# Designing an antibody Fv against a Chryseobacterium Lrp/AsnC regulator

The target was an Lrp/AsnC family transcriptional regulator from an unclassified Chryseobacterium, possibly one domain of it.

Target sequence: MTVFAQIQLKEHQQKALLSFMNEASKISEVMECYHMTGAFDILLKVCVKDMEEYTAVISNKLSNLPFVGTIQSVFVLTEAKRELGYDIQ

Starting Fv, numbered sequentially along each chain: VH: QVQLVQSGAEVKKPGSSVKVSCKASGGDFSYYETGWVRQAPGQGLEWVGSVIQAYDMINYARKFQGRVTITADKSSNIAYMELTSLRFEDTAVYYCARISNFVEIDDNNTHLHLKVVWGQGTTVTVSS VL: QSALTQPPSASGSPGQSVTISCTGTYNDIGNHNYVSWYQQHAGKVPKLMIFEVSKRPSGVPDRFSGSKSGNTASLTVSGLQAEDEADYYCSSYVYTYNRLVFGGGTKLTVL

Modelled complex:
């Protein structure tokens, strides 16, 4: 299961951003970490087995990241062929 | 607080198309799921489809595939549903929705919250 | 066809309790709390009565309660009143498919 975690930081200074991204990159379940412009600050691509594992990653790892504020989640089960955007069996 | 305001009622002929708009006040649709639900007269609620435009994630109900296009412009506060080849049975009230999943962390507990914000509905009437 | 199964009708006398069921699959109901209930009076728009299985929005009387067990969610209306006569829809956001699904509705009659 892939989850896109959309993160607002509590502080928007470059120091807070770099501190967050450096620590997030050390998390084994975090496959990709991007600085965003616009609606939120950071996009994480998180790979987990199921919802139980995702909530554990949040509680034990993401919640400990410096300046973490709000987290919004988008759930994706399979990315077999992303460019076509159709149902996956 | 985000509010969704939809375009006005429409009367259409069979075989034509309709494009309903949904404007977010106090927010946008960029990285949110934009859904559309309809209710025909005397019928239940029916999911039409949804998109997360920022991720090219598109999910239309099989019944509407090929006739519906749902968009949410990344840089605007407006979402659209276009339904083509209209039939008499497409007469319904059409609702837009903005769907989000928020995480709340209370010390040692993690809570996942679903928030759905609804528009007021748009009546589409298909008649001769 | 509805993704969630509700009885087509339910009834009770004033002051009684009525429970409406909503059954789906493990992915529809069992593995998450994204379950809601809507009340719709004839000719009106649906009104949210319950969200997150059992939570009430501000302004909804506490005689409306929700629960779930396994793959079945339930709406209970206690102290039944005449104005409770309406159609009731359950809804679930099925996160494994990014779909908002609905029950077929239950017509509640107050006798």
């Amino acid at each position: 299961m892939t989850v896109f975690a959309q993160i607002q930081l509590k502080e928007h200074q470059q120091k807070a951003l770099l501190s967050f991204m450096n620590e997030a990159s050390k998390i084994s379940e975090v496959m990709e970490c991007y600085h965003m412009t616009g609606a939120f600050d950071i996009l994480l691509k998180v790979c987990v087995k199921d919802m139980e594992e995702y909530t554990a990653v949040i509680s034990n790892k993401l919640s400990n990241l410096p300046f973490v504020g709000t987290i919004q989640s988008v759930f994706v089960l399979t990315e077999a062929k992303r460019e076509l955007g159709y149902d996956i069996q | 607080q985000v509010q969704l305001v939809q375009s006005g009622a429409e009367v259409k002929k069979p075989g034509s198309s309709v494009k309903v708009s949904c404007k977010a006040s106090g927010g946008d649709f960029s990285y949110y799921e934009t859904g559309w639900v309809r209710q025909a007269p005397g019928q239940g609620l029916e999911w039409v489809g949804s998109v997360i435009q920022a991720y090219d994630m598109i999910n239309y109900a099989r019944k509407f595939q090929g006739r519906v296009t749902i968009t949410a412009d990344k840089s605007s506060n407006i979402a659209y549903m276009e339904l083509t080849s209209l039939r008499f049975e497409d007469t319904a009230v059409y609702y837009c929705a903005r769907i989000s999943n928020f995480v709340e962390i209370d010390d040692n507990n993690t809570h996942l919250h679903l928030k759905v914000v609804w528009g007021q509905g748009t009546t589409v009437t298909v008649s001769s | 066809q509805s993704a969630l199964t509700q009885p087509p009708s339910a009834s009770g006398s004033p002051g009684q309790s009525v429970t409406i069921s909503c059954t789906g699959t493990y992915n529809d109901i069992g593995n998450h709390n994204y379950v809601s209930w809507y009340q719709q009076h004839a000719g009106k728009v649906p009104k949210l009565m319950i969200f997150e299985v059992s939570k009430r929005p501000s302004g909804v009387p506490d005689r409306f309660s929700g629960s779930k067990s396994g793959n079945t969610a339930s709406l209970t209306v206690s102290g039944l009143q005449a104005e409770d006569e309406a159609d009731y829809y359950c809804s679930s956001y099925v996160y494994t498919y990014n779909r908002l699904v609905f029950g077929g509705g239950t017509k509640l009659t107050v006798l």

All structures and binding effects described here were predicted by computation, and none was measured.

## Variant 1

Heavy-chain Ile52Asn + Tyr55Ser with light-chain Tyr95Phe gave a large predicted loss against the starting design, which remained the working design. No reliable binding pose emerged. Ile52 had rested on target Val74, Tyr55 had covered target Phe4, Leu43 and Val74 while hydrogen bonding to Gln6, and Tyr95 had touched target Met1, Met51 and Phe75. Small polar side chains probably suited the hydrophobic patch around Val74 poorly.

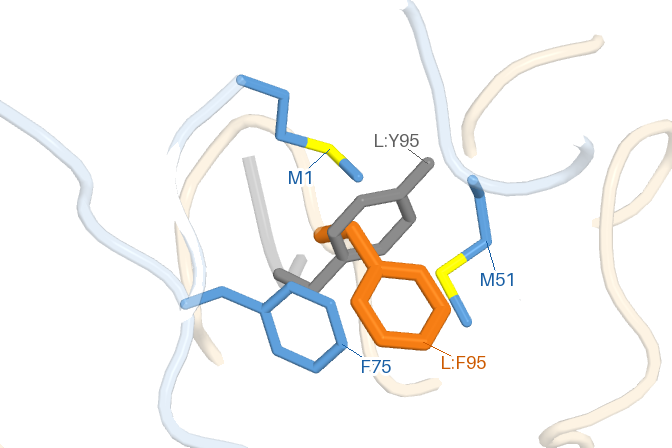
Light-chain Tyr95Phe near target Met1, Met51 and Phe75, with the old side chain gray, the new one orange and target residues blue. These views use one predicted model apiece and draw its polar contacts as dashes; the discussion ignores those that don't recur across predictions.

## Variant 2

Heavy-chain Asn101His was computed to be favorable and became the working design. This CDR-H3 position kept its backbone hydrogen bond with target Ser73 and its packing against Ser73 and Phe75, but the pose shifted. Heavy-chain Ile105 gained contact with target Val68 and a backbone pairing with Gly69, and heavy-chain Asn59 reached target Leu77. Other contacts, including heavy-chain Leu112 with target Met51, disappeared. The larger ring may have helped by reseating the loop.

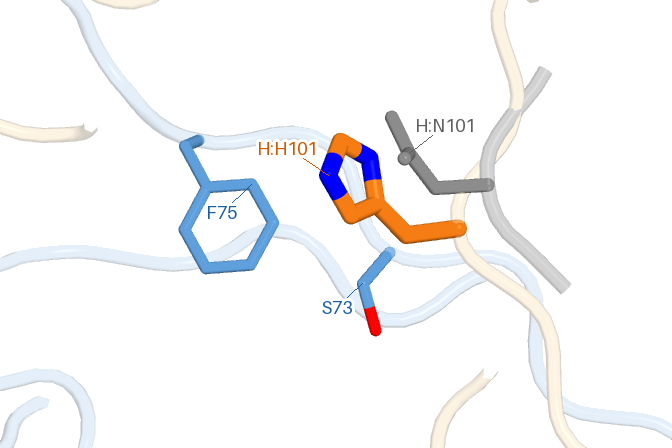
Heavy-chain Asn101His beside target Ser73 and Phe75.

## Variant 3

Heavy-chain Ile52Leu was expected to reduce affinity and was not kept. Both isomers packed against target Val74, and the small gains and losses elsewhere offered no clear explanation. The β-branched shape of isoleucine may simply have fitted this CDR-H2 site better.

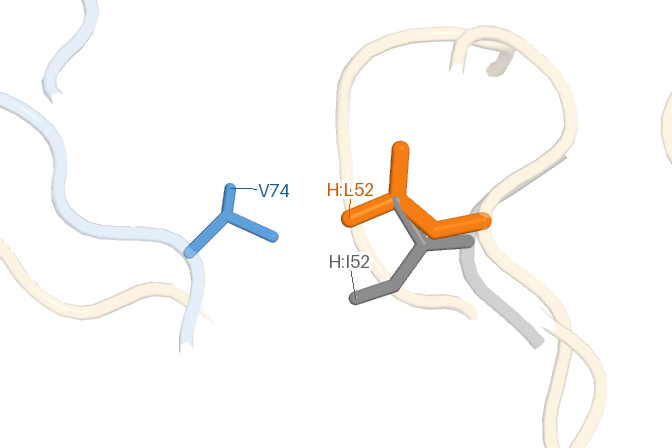
Heavy-chain Ile52Leu next to target Val74.

## Variant 4

Heavy-chain His101Met + Phe102Met with light-chain Tyr95Met was computed to be strongly unfavorable. The complex could not be modelled with confidence. His101 had lain against target Ser73 and Phe75, Phe102 against Gln72, and Tyr95 against Met51 and Phe75. Flexible methionines may have been poor replacements for the rigid rings, particularly around Phe75.

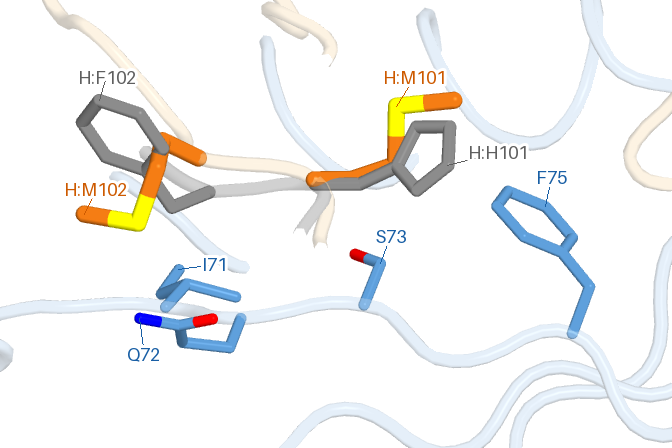
Heavy-chain His101Met + Phe102Met by target Ile71, Gln72, Ser73 and Phe75.

## Variant 5

A large predicted loss followed heavy-chain Tyr55Phe + Ile105Val with light-chain Tyr95Trp. The substitutions looked conservative, yet left no trustworthy pose. Phe55 lacked the hydroxyl for bonding to target Gln6, Val105 offered less surface to target Ser63 and Val68, and Trp95 needed more room beside target Met51 and Phe75. Any of these could have contributed.

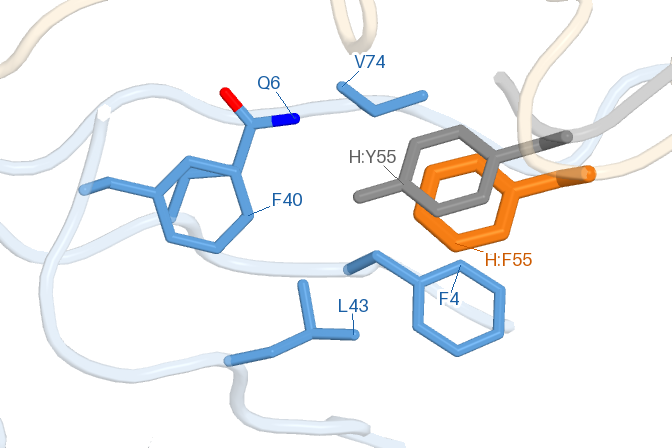
Heavy-chain Tyr55Phe among target Phe4, Gln6, Phe40, Leu43 and Val74.

## Variant 6

Heavy-chain Tyr32Asn + Ser100Asn with light-chain Tyr95Asp was expected to hurt badly, and its placement on the target was uncertain. The two heavy-chain residues had only grazed target Gln72. Tyr95Asp was the likelier culprit, since it put a charge where a ring had met the nonpolar target Met51 and Phe75.

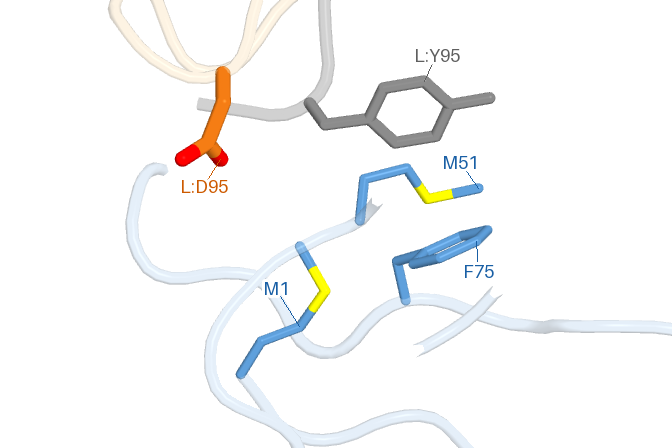
Light-chain Tyr95Asp near target Met1, Met51 and Phe75, with the variant overlaid on the earlier design's pose.

## Variant 7

For heavy-chain Met57Asp + Ile105Val with light-chain Tyr97Phe, the prediction was a large loss. Again there was no dependable pose to inspect. Met57 had packed against target Val76 and Leu77, an unwelcoming setting for a carboxylate. Shortening Ile105 may have added to the cost, whereas Tyr97 had held no stable target contact.

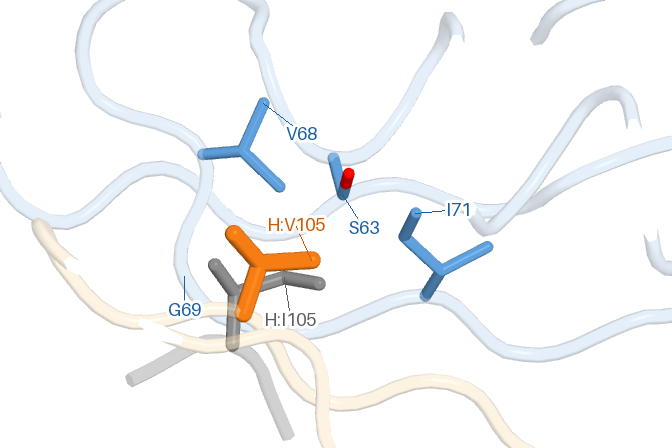
Heavy-chain Ile105Val near target Ser63, Val68, Gly69 and Ile71.

## Variant 8

Heavy-chain Tyr31Ile + Val103Tyr + Ile105Thr was computed to be unfavorable, so variant 2 remained the working design. Ile31 in CDR-H1 kept the backbone hydrogen bond to target Gln6 but lost Ala39. Tyr103 added contact with target Ser63, while Thr105 gave up Ser63 and still bonded to target Lys10. The backbone pairings with target Gly69 and Ile71 survived, suggesting that the cost lay in side-chain fit.

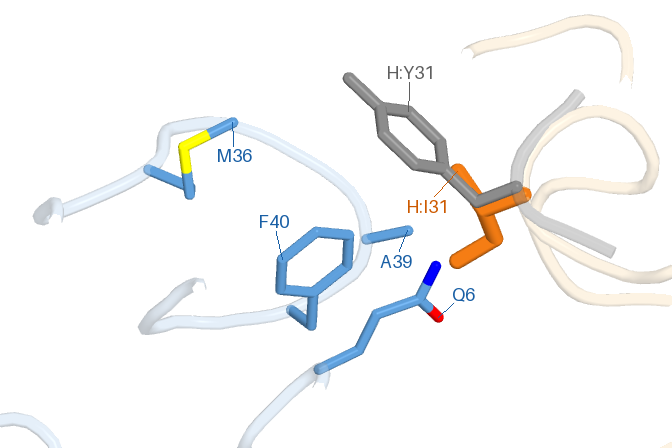
Heavy-chain Tyr31Ile by target Gln6, Met36, Ala39 and Phe40.

## Variant 9

Heavy-chain Tyr31Ala + Tyr55Trp + Met57Ser was expected to reduce affinity sharply. No convincing pose was found. Alanine and serine removed bulk that had covered target Ala39, Phe40, Val76 and Leu77. Tryptophan, although aromatic, may have been unable to reproduce tyrosine's fit near target Phe4 or its hydrogen bond to Gln6.

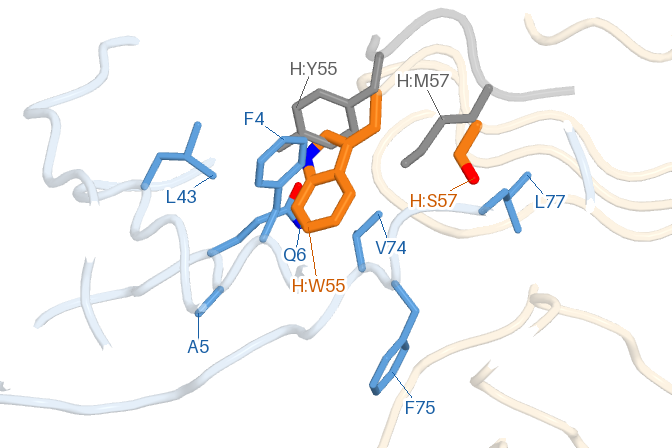
Heavy-chain Tyr55Trp + Met57Ser near target Phe4, Gln6, Leu43, Val74 and Leu77, with the variant overlaid on the earlier design's pose.

## Variant 10

Heavy-chain Leu112Phe with light-chain Asn31Asp + Asn98Ser gave a large predicted gain and became the working design. The pose shifted, and Phe112 lay against Thr55 and Ile58 on a target helix, where leucine had touched Tyr54 and Ile58. Ser98 exchanged packing on target Leu77 for a hydrogen bond to the Phe75 backbone.

Asp31 in CDR-L1, where asparagine had made no lasting contact, hydrogen bonded to the backbone of target Met51 and Glu52. Exposed amides at the start of a helix can suit a carboxylate, which may have offset repulsion from target Asp50 and Glu52. New hydrogen bonds also joined light-chain Tyr26 to target Asp50 and heavy-chain Ser100 to target Gln72. No single substitution could be credited.

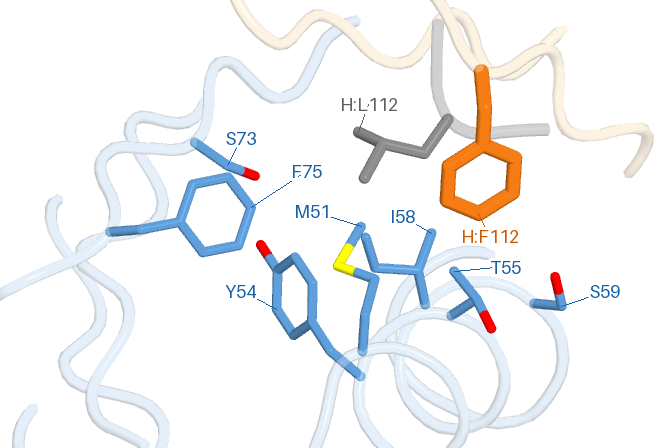
Heavy-chain Leu112Phe against target Met51, Tyr54, Thr55 and Ile58.

## Variant 11

Heavy-chain Tyr55Phe with light-chain Tyr95Val + Tyr97Arg was computed to be highly unfavorable. Phe55 lost both the hydrogen bond to target Gln6 and the contact with Phe4. Val95 kept target Met51 but no longer reached Phe75, and Arg97 touched target Leu77 in place of Arg82 and Tyr86. Heavy-chain Tyr31 also lost its bond to Gln6, so weaker anchoring there was one plausible cause.

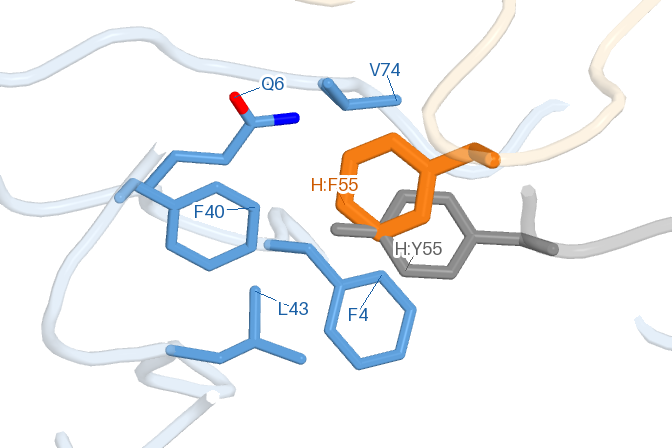
Heavy-chain Tyr55Phe amid target Phe4, Gln6, Phe40, Leu43 and Val74.

## Variant 12

Heavy-chain Tyr31Glu + Thr110His with light-chain Tyr95Gln brought a large predicted loss. The binding geometry was left unresolved. Thr110 had hydrogen bonded to target Ser59, while the tyrosines had covered target Ala39 and Phe40 on one side and Met51 and Phe75 on the other. Glutamate and glutamine were probably too polar for those surfaces.

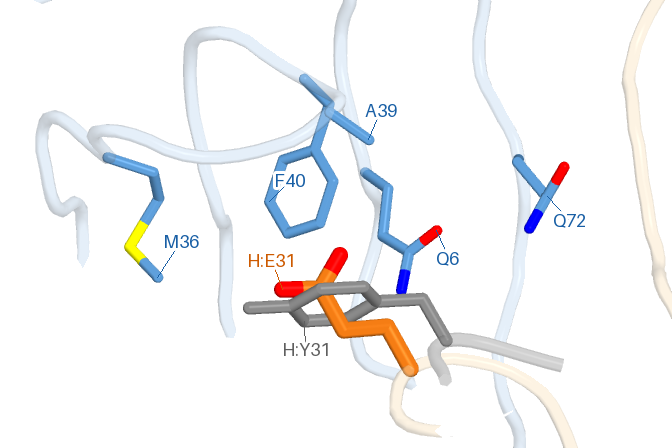
Heavy-chain Tyr31Glu near target Gln6, Ala39, Phe40 and Gln72.

## Variant 13

Heavy-chain Phe102Ser with light-chain Tyr93Phe + Tyr97His was expected to enhance affinity, and all three were carried into the working design. Phe93 in CDR-L3 packed against target Met51 and Phe75, where tyrosine had only brushed Phe75. Removing the hydroxyl may have let the ring settle into this hydrophobic patch, though that effect was not isolated. Position 102 stayed marginal to target Ile71 and Gln72, and His97 gave up target Arg82 and Tyr86 for a faint contact with Leu77.

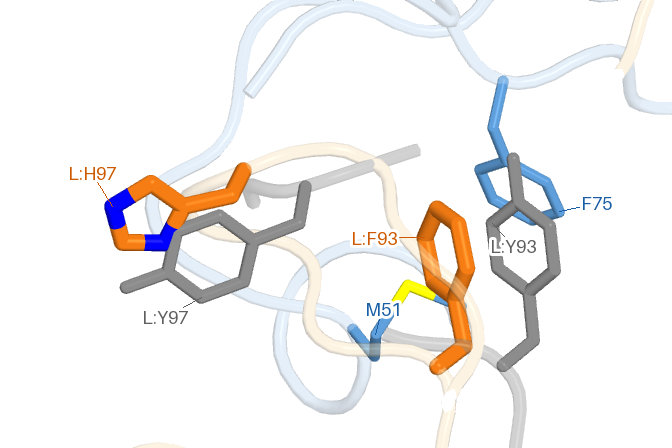
Light-chain Tyr97His + Tyr93Phe with target Met51 and Phe75, with the old binder overlaid on the new pose.

## Variant 14

Heavy-chain His101Asn + Ser102Phe with light-chain His97Tyr, all returns to starting residues, was expected to hurt and was dropped. Asn101 kept the same contacts with target Ser73 and Phe75, while Phe102 and Tyr97 packed more fully against target Gln72 and Leu77, respectively. These contacts did not explain the result, but it agreed with the preference for His101 in variant 2.

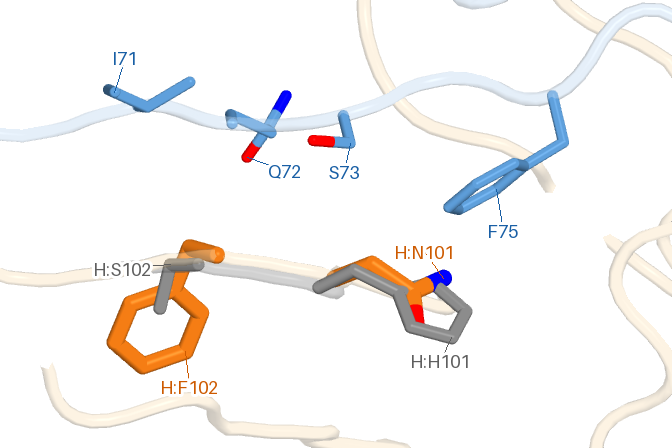
Heavy-chain His101Asn + Ser102Phe beside target Ile71, Gln72, Ser73 and Phe75.

## Variant 15

Heavy-chain Phe112Leu with light-chain Tyr34Leu + Phe93Trp was expected to reduce affinity greatly. Leu112 touched target Met51 instead of Thr55 and Ile58. Tyr34 had packed against target Met51 and Glu52 and hydrogen bonded to Thr55, but leucine held no contact. Trp93 likewise let go of target Met51 and Phe75. The helix face seemed to need well-fitted rings, with tryptophan perhaps too large.

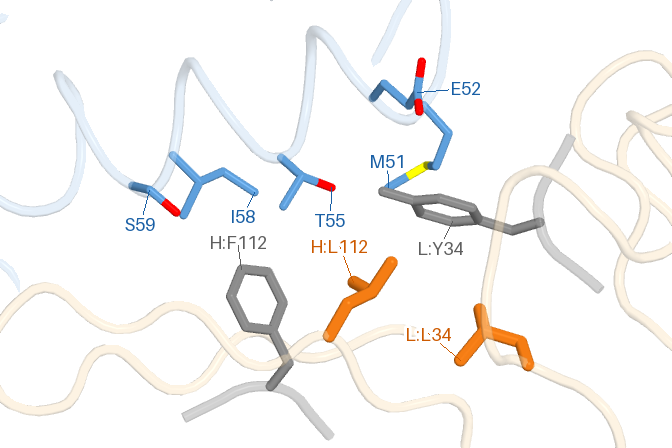
Heavy-chain Phe112Leu and light-chain Tyr34Leu near target Met51, Glu52, Thr55 and Ile58.

## Variant 16

Heavy-chain Tyr31Thr + Met57Leu with light-chain Tyr34Glu produced a large predicted loss. Thr31 retained target Phe40 and the backbone bond to Gln6, but lost the bond to Gln72 and the packing on Gln6 and Ala39. Leu57 kept target Val76 without reaching Phe4. Glu34 disengaged from the target, possibly repelled by Glu52 as well as lacking the ring.

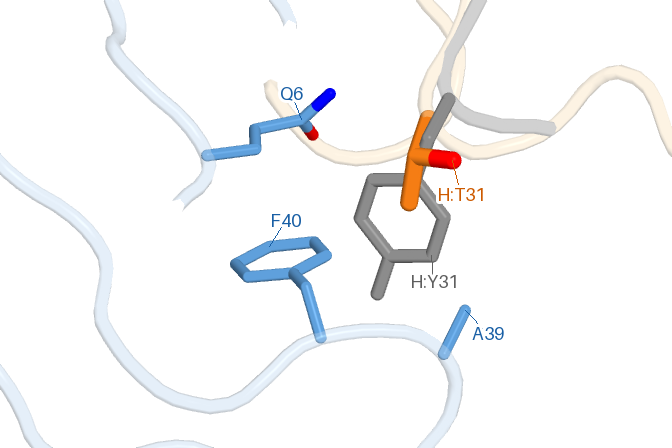
Heavy-chain Tyr31Thr by target Gln6, Ala39 and Phe40.

## The resulting design and what the target wants

Variant 13 was the best overall, with a confidently modelled interface and a large predicted gain over the start. It carried heavy-chain Asn101His + Phe102Ser + Leu112Phe and light-chain Asn31Asp + Tyr93Phe + Tyr97His + Asn98Ser.

Final sequence: VH: QVQLVQSGAEVKKPGSSVKVSCKASGGDFSYYETGWVRQAPGQGLEWVGSVIQAYDMINYARKFQGRVTITADKSSNIAYMELTSLRFEDTAVYYCARISHSVEIDDNNTHFHLKVVWGQGTTVTVSS VL: QSALTQPPSASGSPGQSVTISCTGTYNDIGDHNYVSWYQQHAGKVPKLMIFEVSKRPSGVPDRFSGSKSGNTASLTVSGLQAEDEADYYCSSFVYTHSRLVFGGGTKLTVL

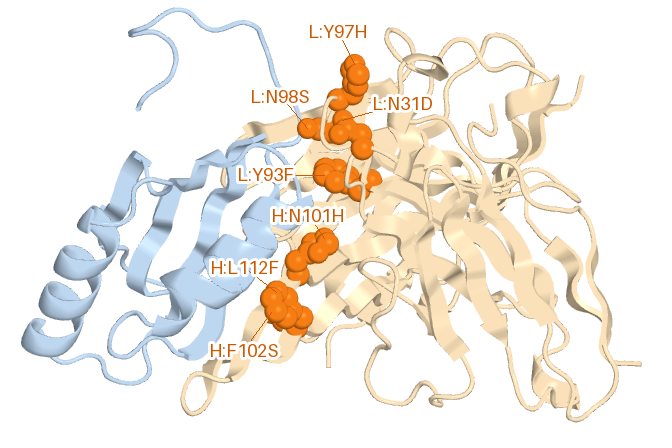
The whole final complex, with the target pale blue, the binder pale orange and side chains that differ from the start as orange spheres.

The predictions favored a CDR-H3 that paired its backbone with the target's strand, through heavy-chain His101, Val103 and Ile105 against target Ser73, Ile71 and Gly69. They also favored nonpolar cover for target Phe4, Val74 and Val76 from heavy-chain Ile52, Tyr55 and Met57, with Tyr31 and Tyr55 hydrogen bonding to target Gln6.

Around target Met51, Thr55, Ile58 and Phe75, the preferred side chains were aromatic: heavy-chain Phe112 and light-chain Tyr34, Phe93 and Tyr95. Polar residues suited the edges, with light-chain His32 bonding to target Glu52 and Ser98 to the target Leu77 backbone. Light-chain Asp31 was not among the main final contacts, leaving its role uncertain.

Only the preferences for heavy-chain His101 and Ile52 rested on single substitutions, and the rest were inferred from combinations. On that evidence, the predictions argued against shrinking or charging the side chains over hydrophobic patches, enlarging fitted rings to tryptophan, and replacing heavy-chain Tyr55 or light-chain Tyr95, even with phenylalanine.